# Shaping a minibinder for a DUF4178 domain

The target is a DUF4178 domain-containing protein from Rhodobacterales, possibly a single domain of it: MANCPNCGDQVAEALATAPMAVCPSCLTTVYMLDGRLMAAGDAGQMHDAPLLIALGDRVRVDGRWYAAVGHARFDYGPGWWDEFWAEDDQGAGLWISIDEGDVVAQAALDDPPAAPVPHRVGAIVSWRDGYRVTEVDKGRCIALRGRFPERLAVGDTHDYVNCMSETGALLSGETHAGQTEWFLGTWLDPFEMEIARA

The starting binder has 78 residues: MEFLLLKFKLRFRRRRGSSVLVRYNIPSAEDFEEELRSIEDVELLSVEEIDDITVWIVRYEGETYTVKYRANTVLVEE

Co-folded model of the target and the binder:
Amino acid sequence: MANCPNCGDQVAEALATAPMAVCPSCLTTVYMLDGRLMAAGDAGQMHDAPLLIALGDRVRVDGRWYAAVGHARFDYGPGWWDEFWAEDDQGAGLWISIDEGDVVAQAALDDPPAAPVPHRVGAIVSWRDGYRVTEVDKGRCIALRGRFPERLAVGDTHDYVNCMSETGALLSGETHAGQTEWFLGTWLDPFEMEIARA
Amino acid sequence: MEFLLLKFKLRFRRRRGSSVLVRYNIPSAEDFEEELRSIEDVELLSVEEIDDITVWIVRYEGETYTVKYRANTVLVEE
């Protein structure tokens, strides 16, 4: 039986489909290791702020509905932004990044760029098309809620680069815990997004 | 446009190839409507709610503006 190792409440359903979840009762992050639930620390403070979407809401992206099931907040110094992990009804997922009115739906690449991550604005990343680095920065995870496709921890720093093609496509590289993932992003207009509220 | 930037604390932003004025982190449509009604010389012509979007039509110095609110964001179109 999958019970939170900190408070004993049940978390089995969340961890049946995700490697990591936040216990809704005590806000302890938990993950599965060798068939045992492990506590991984506090899930942080989720500051009150008006939200475009919240956990439980569904968003339509490219003709498919995705339910927001994980919410991570990152601090970049002058402000913060939100990342939502969202899943469709067939188990496919994507991240929805919300930085004020900048909204991006991002899917992990199976065939990412092979070259090392450039850390200079103006550098070129070659992946099918040419992409120019437009932003290099970092964010610190400050709050987590729900469930996630990977282990996240409050206090961890995520380094990222954002790159744009000439056609406006977004290619993002994110480095965390020594691992780099690449994502292809689609910009969403917050006033045209189809949102079904929970 | 300087009035709109100052009175509504708006920022320019590109949207669909055009420039619009936006403001973020607004708690509710009611809060923003209260701001609109508090500004002298701004005439609120209409209020309409379409799904979860509130649309105001306002007039200032002879110009008409469409103001929209969704969730946490106000957008102004001329």

The target's site combines strand residues I98, D99, V103, G168, W187 and I195 with loop residues D48 to L52, E100, G101, P190, F191, M193 and R197. It offers both nonpolar and charged surfaces, the latter mostly acidic.

All structures and outcomes here come from a model, and these predictions have not been checked by experiment. Every swap is in the binder, and each design is built on, and compared with, the best design so far.

## 1. R11Q+L75F

Q: What happens with R11Q in a loop and L75F in the fifth strand?

A: Predicted binding is weaker, so the starting design stays. Binder R11 forms a salt bridge with target E100, and binder L75 rests against target F191. Glutamine gives up the charge and phenylalanine adds bulk, so either could be responsible. The model cannot place this variant reliably, leaving its contacts unknown.

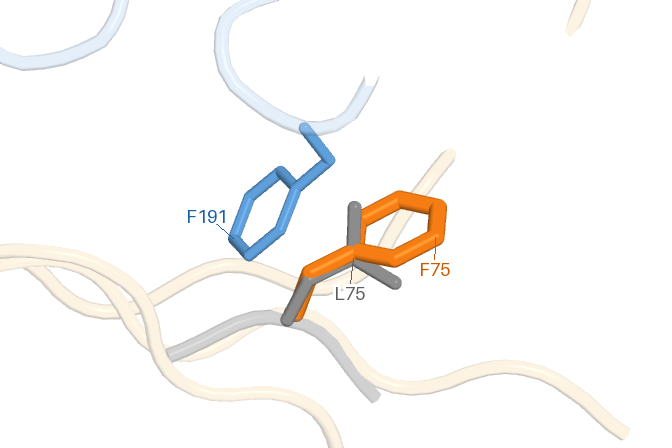
L75F beside target F191, with the old side chain in gray, the new one in orange and the target in blue. Throughout, dashed lines are the polar contacts of just the one model drawn; only those that persist from model to model count as bonds in the text.

## 2. R13Q+Y24G+R70M

Q: How do the loop swaps R13Q and Y24G fare with R70M in the fourth strand?

A: They bring a predicted loss and are dropped. Binder Q13 loses arginine's salt bridge to target D102, while binder G24 trades tyrosine's packing on target E100 and G101 for a backbone hydrogen bond to E100. Binder M70 lies against target L52, P190 and F191, but its side chain cannot supply arginine's hydrogen bonds to the backbone of P190 and M193. The binder also shifts, making some salt bridges and breaking others, so no single cause stands out.

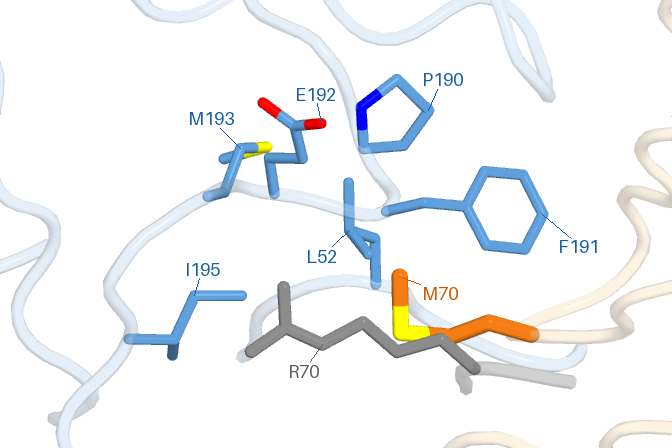
R70M with target L52, P190 to M193 and I195.

## 3. R70K

Q: What does R70K do on its own?

A: It weakens predicted binding and is not kept. Binder R70 packs against target F191 and I195 while hydrogen-bonding to the target backbone. No trustworthy pose emerges with lysine, which keeps the charge but is shorter and lacks the flat guanidinium group. Arginine's reach and hydrogen-bonding geometry therefore seem to matter, even with the like-charged target R197 nearby.

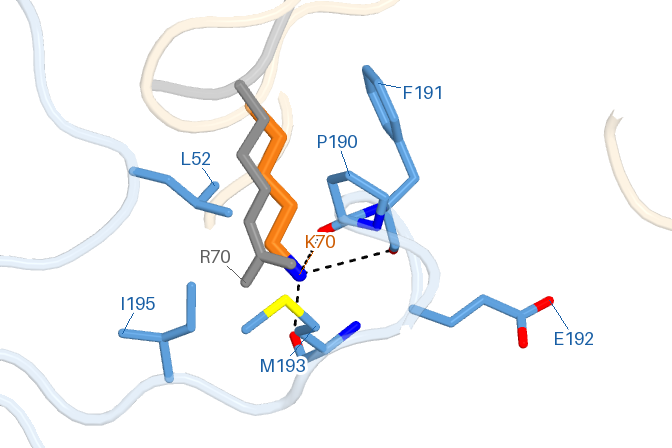
R70K with target L52, P190 to M193 and I195.

## 4. R70K+N72S

Q: What if R70K is joined by the loop swap N72S?

A: The predicted loss is large, and the starting design stands. Binder N72 packs on target P50 and hydrogen-bonds to its backbone. Since R70K alone costs less, serine appears to add to the harm in this setting. With no dependable pose, the contacts cannot say why.

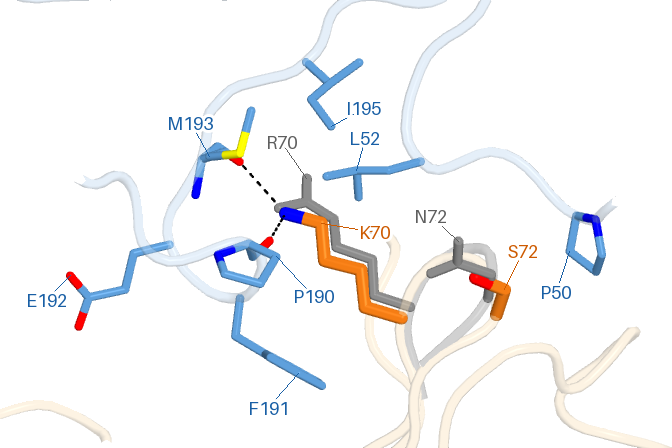
R70K+N72S with target P50, L52, P190 to M193 and I195.

## 5. I53K+A71G

Q: What follows from I53K in the third strand and A71G in a loop?

A: Binding is predicted to be weaker, and neither swap survives. Binder I53 grazes target F191, and binder A71 sits against target L52. Putting a charge near the first and removing a methyl group from beside the second could each spoil a nonpolar contact, though the variant's placement is too uncertain to confirm this.

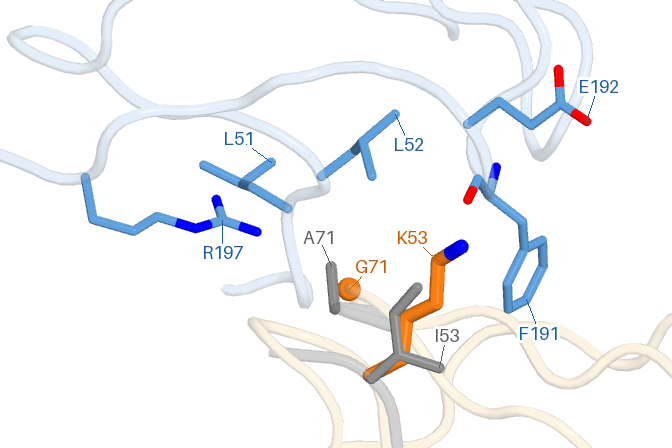
I53K+A71G laid onto the earlier pose, with target L51, L52, F191, E192 and R197.

## 6. N72G

Q: How does the binder respond to N72G?

A: With a predicted gain, making this the best design so far. Binder G72 only brushes target P50, giving up asparagine's packing and hydrogen bond, so the contacts do not explain the result. Perhaps glycine lets the loop adopt backbone angles that asparagine and serine reach less easily.

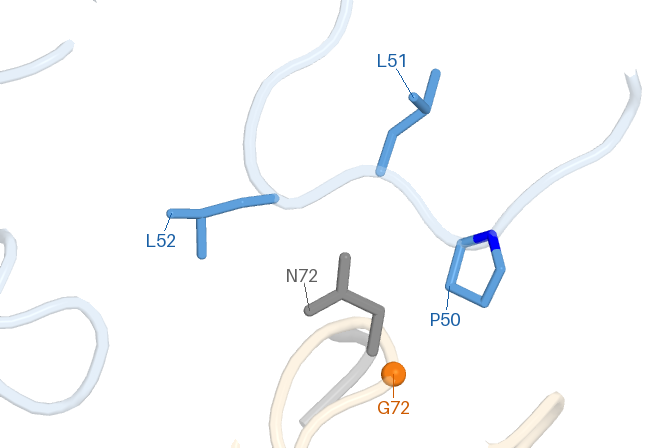
N72G with target P50, L51 and L52.

## 7. R11K+I53L

Q: What comes of the conservative pair R11K+I53L?

A: Predicted binding weakens, and the N72G design stays. Binder L53 packs more fully on target F191 than isoleucine does, but binder K11 fails to hold arginine's salt bridge to target E100. That lost bridge may outweigh the added packing, though the swaps are not tested separately.

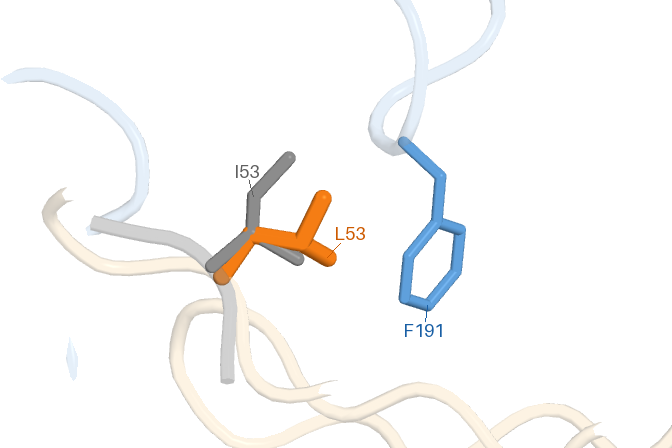
I53L beside target F191.

## 8. L21T+R23Q+P27H

Q: What about L21T and R23Q in the first strand, with P27H in the following loop?

A: Predicted binding is stronger, and all three are carried forward. Binder L21 and R23 have no lasting contacts, whereas T21 meets target G101, and Q23 lies against target E100 and hydrogen-bonds to the backbone of target P50. Binder H27 replaces proline's light touch on P50 with packing on target A49 and P50 and a hydrogen bond to target D48.

The pose shifts, bringing binder T73 onto target P190. Binder R15 and R16 lose their salt bridges to target D189 and E192, and binder Y24 leaves E100. The new fit apparently repays those losses, but the credit belongs to the group.

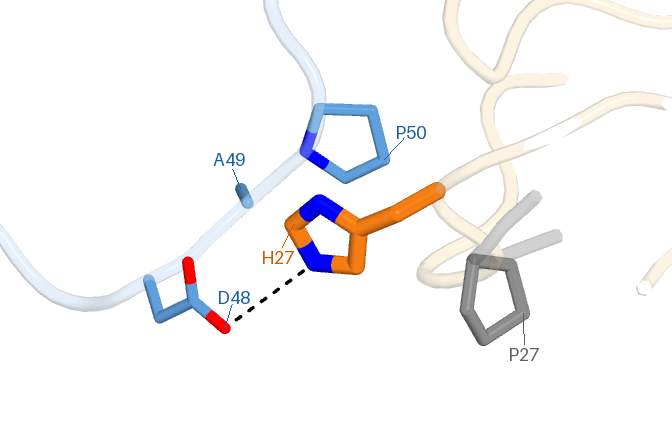
P27H with target D48, A49 and P50.

## 9. R13F+R16P

Q: What is the effect of R13F+R16P, both in a loop?

A: Predicted binding is essentially unchanged, and the swaps are not adopted. In the current pose, binder R13 only skims target D99 and D102, and binder R16 skims target W187. Neither replacement makes a stable contact, but there is probably little to lose.

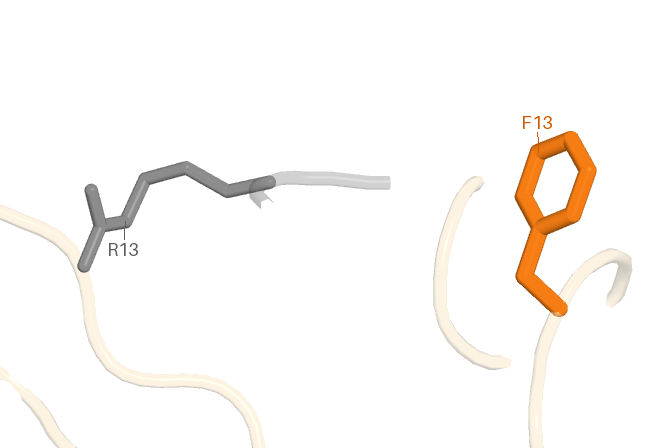
R13F, with the old binder laid onto the new pose and no target residue close enough to draw.

## 10. R13K+D52K

Q: Where do lysines at two loop positions, R13K+D52K, lead?

A: To much weaker predicted binding, so both are discarded. Binder K13 gains salt bridges to target E100 and D102, but binder K52 puts a positive charge beside target R197, where aspartate forms a salt bridge. The pose moves, and binder T21 and Q23 lose their contacts. Turning attraction into repulsion at position 52 is the likelier cause, although the pair is not separated.

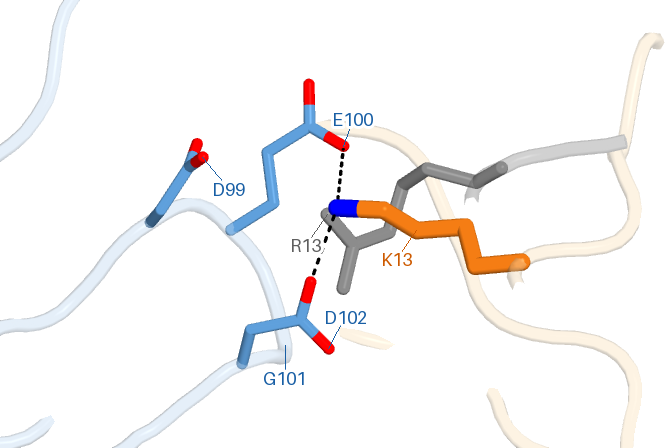
R13K with target D99 to D102.

## 11. I26R+A71I+T73A

Q: How do the loop swaps I26R and A71I combine with T73A in the fifth strand?

A: The model predicts a loss, and the best design so far is retained. Binder R26, like isoleucine, hardly reaches target P50. Binder I71 gains packing on target P50 and L51, and binder A73 keeps threonine's contacts with target P190 and F191. However, binder T21 leaves target G101, Q23 loses its hydrogen bond, and H27 leaves target A49. Extra bulk at position 71 may disturb the wider fit.

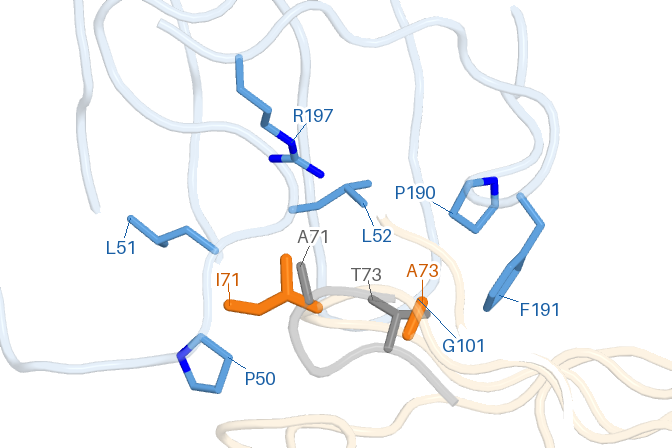
A71I+T73A with target P50 to L52, G101, P190, F191 and R197.

## 12. D52E+T73F

Q: What does D52E+T73F do?

A: It gives a predicted gain and becomes the best design so far. Binder E52 preserves the salt bridge to target R197. Binder F73 keeps threonine's contacts with target P190 and F191 and extends to L52, I98, G101 and V103. An aromatic ring suits this nonpolar hollow and probably drives the gain, though D52E may contribute.

Meanwhile, binder Q23 moves its hydrogen bonding from target P50 to the backbone of E100 and G101, and binder T21 loses its packing on G101.

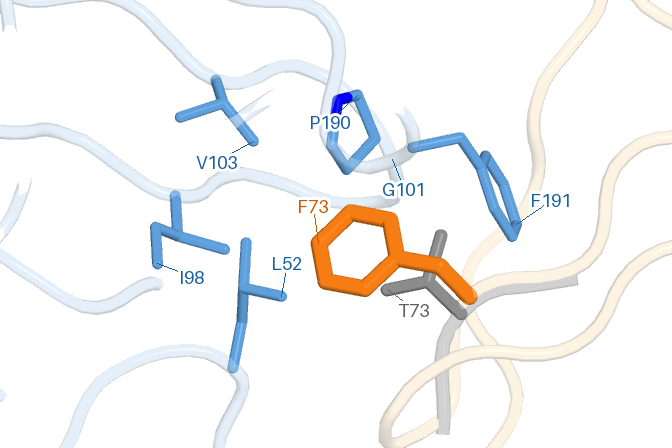
T73F with target L52, I98, G101, V103, P190 and F191.

## 13. R14S+V22F+I53V

Q: How does R14S in a loop fare with the strand swaps V22F and I53V?

A: There is no appreciable predicted change, and none is kept. Binder position 14 has no persistent contact either way, and F22 only grazes target E100 and G101, much as valine grazes G101. Binder V53 retains isoleucine's packing on target F191, and binder T21 returns to G101. The main contacts appear undisturbed.

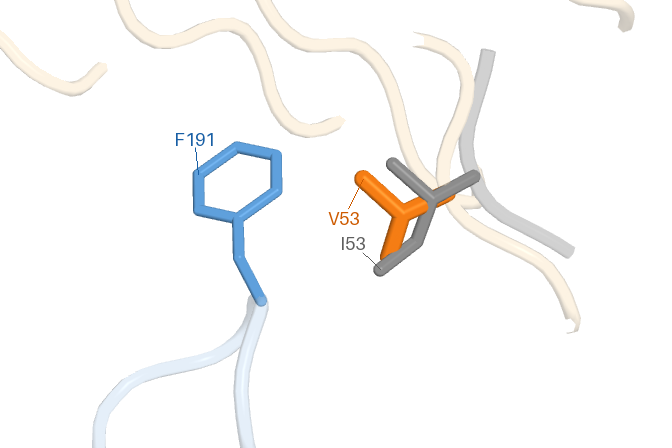
I53V beside target F191.

## 14. E63R

Q: What happens when E63R reverses a charge in the fourth strand?

A: Predicted binding stays about level, so E63 remains. Neither side chain holds a contact with the target, which suggests that charge here matters little.

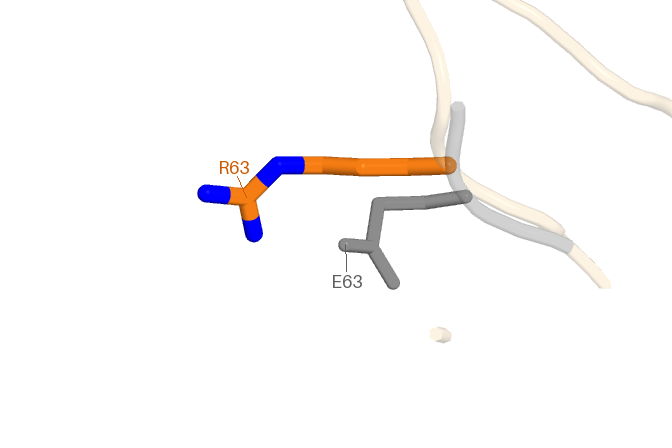
E63R, with no target residue near enough to draw.

## 15. V22A+Y69R+F73S

Q: What results from three strand swaps, V22A+Y69R+F73S?

A: A predicted loss, so they are set aside. Binder positions 22 and 69 stay in glancing contact with target G101 and F191, respectively. Binder S73 still meets target P190 and F191 but no longer reaches L52, I98, G101 or V103, and binder Q23 loses its hydrogen bond to G101. Emptying the hollow is the most plausible explanation.

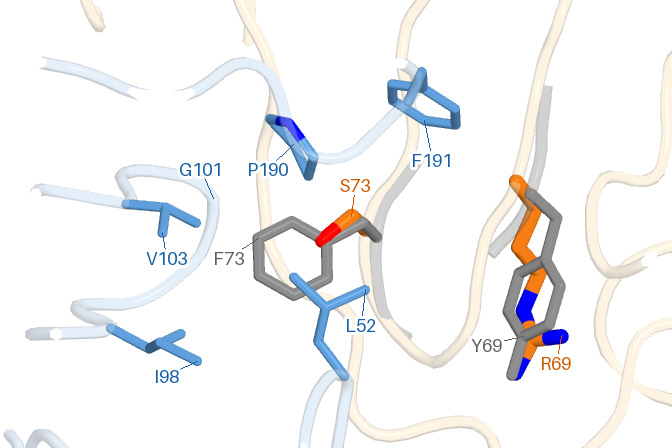
F73S+Y69R with target L52, I98, G101, V103, P190 and F191.

## 16. R16D+Q23R+I53V

Q: What does the model make of R16D+Q23R+I53V?

A: It predicts weaker binding, and the swaps are dropped. Binder D16 loses the packing that arginine now makes on target W187. Binder R23 stays against target E100 but lacks glutamine's hydrogen bonds to the backbone of E100 and G101. Binder V53 loosens on target F191, and binder H27 stops packing on target D48. I53V is tolerated in design 13, so the other swaps are the stronger suspects.

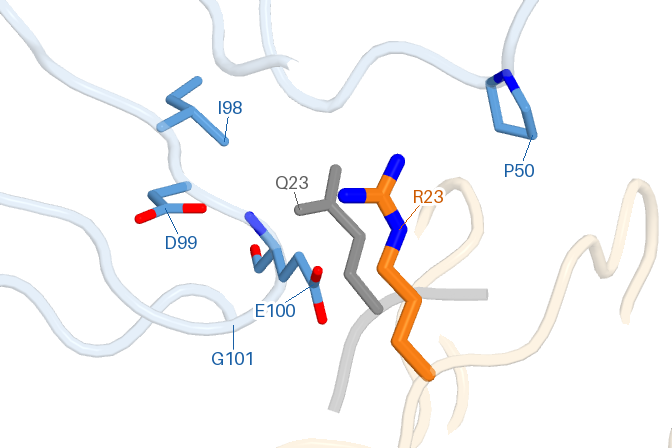
Q23R with target P50 and I98 to G101.

## What this target wants

Design 12 is the best overall, carrying L21T+R23Q+P27H+D52E+N72G+T73F. Its predicted binding is much stronger than the starting design's, and its interface is modelled with confidence.

Its sequence is: MEFLLLKFKLRFRRRRGSSVTVQYNIHSAEDFEEELRSIEDVELLSVEEIDEITVWIVRYEGETYTVKYRAGFVLVEE

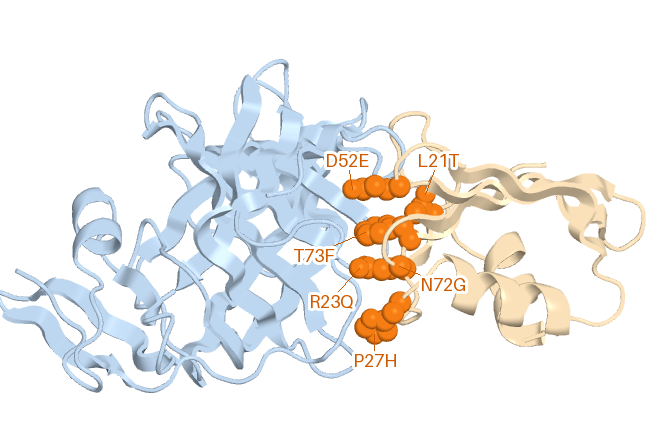
The final complex, with the target in pale blue, the binder in pale orange and the side chains that differ from the start as orange spheres.

The predictions favor a nonpolar center. Binder F73 fills the hollow between target L52, I98, G101, V103, P190 and F191, while binder I53, K68 and L75 gather around F191. Beside them, a small alanine at binder position 71 meets target L52, and glycine is preferred at 72.

Around that center, they favor well-placed polar groups. Binder R70 bonds to the backbone of target P190 and M193, and binder Q23 to that of E100 and G101. An acidic residue at binder position 52 pairs with target R197. At the edges, binder H27 covers target D48 to P50, and binder R16 rests on target W187.

The predictions argue against replacing binder R70, even with lysine, and, less directly, against a positive charge at 52 or a small side chain at 73. They give no reason to add positive charge simply because the site is acidic: a side chain seems to help when it suits its own spot and leaves the neighboring contacts in place.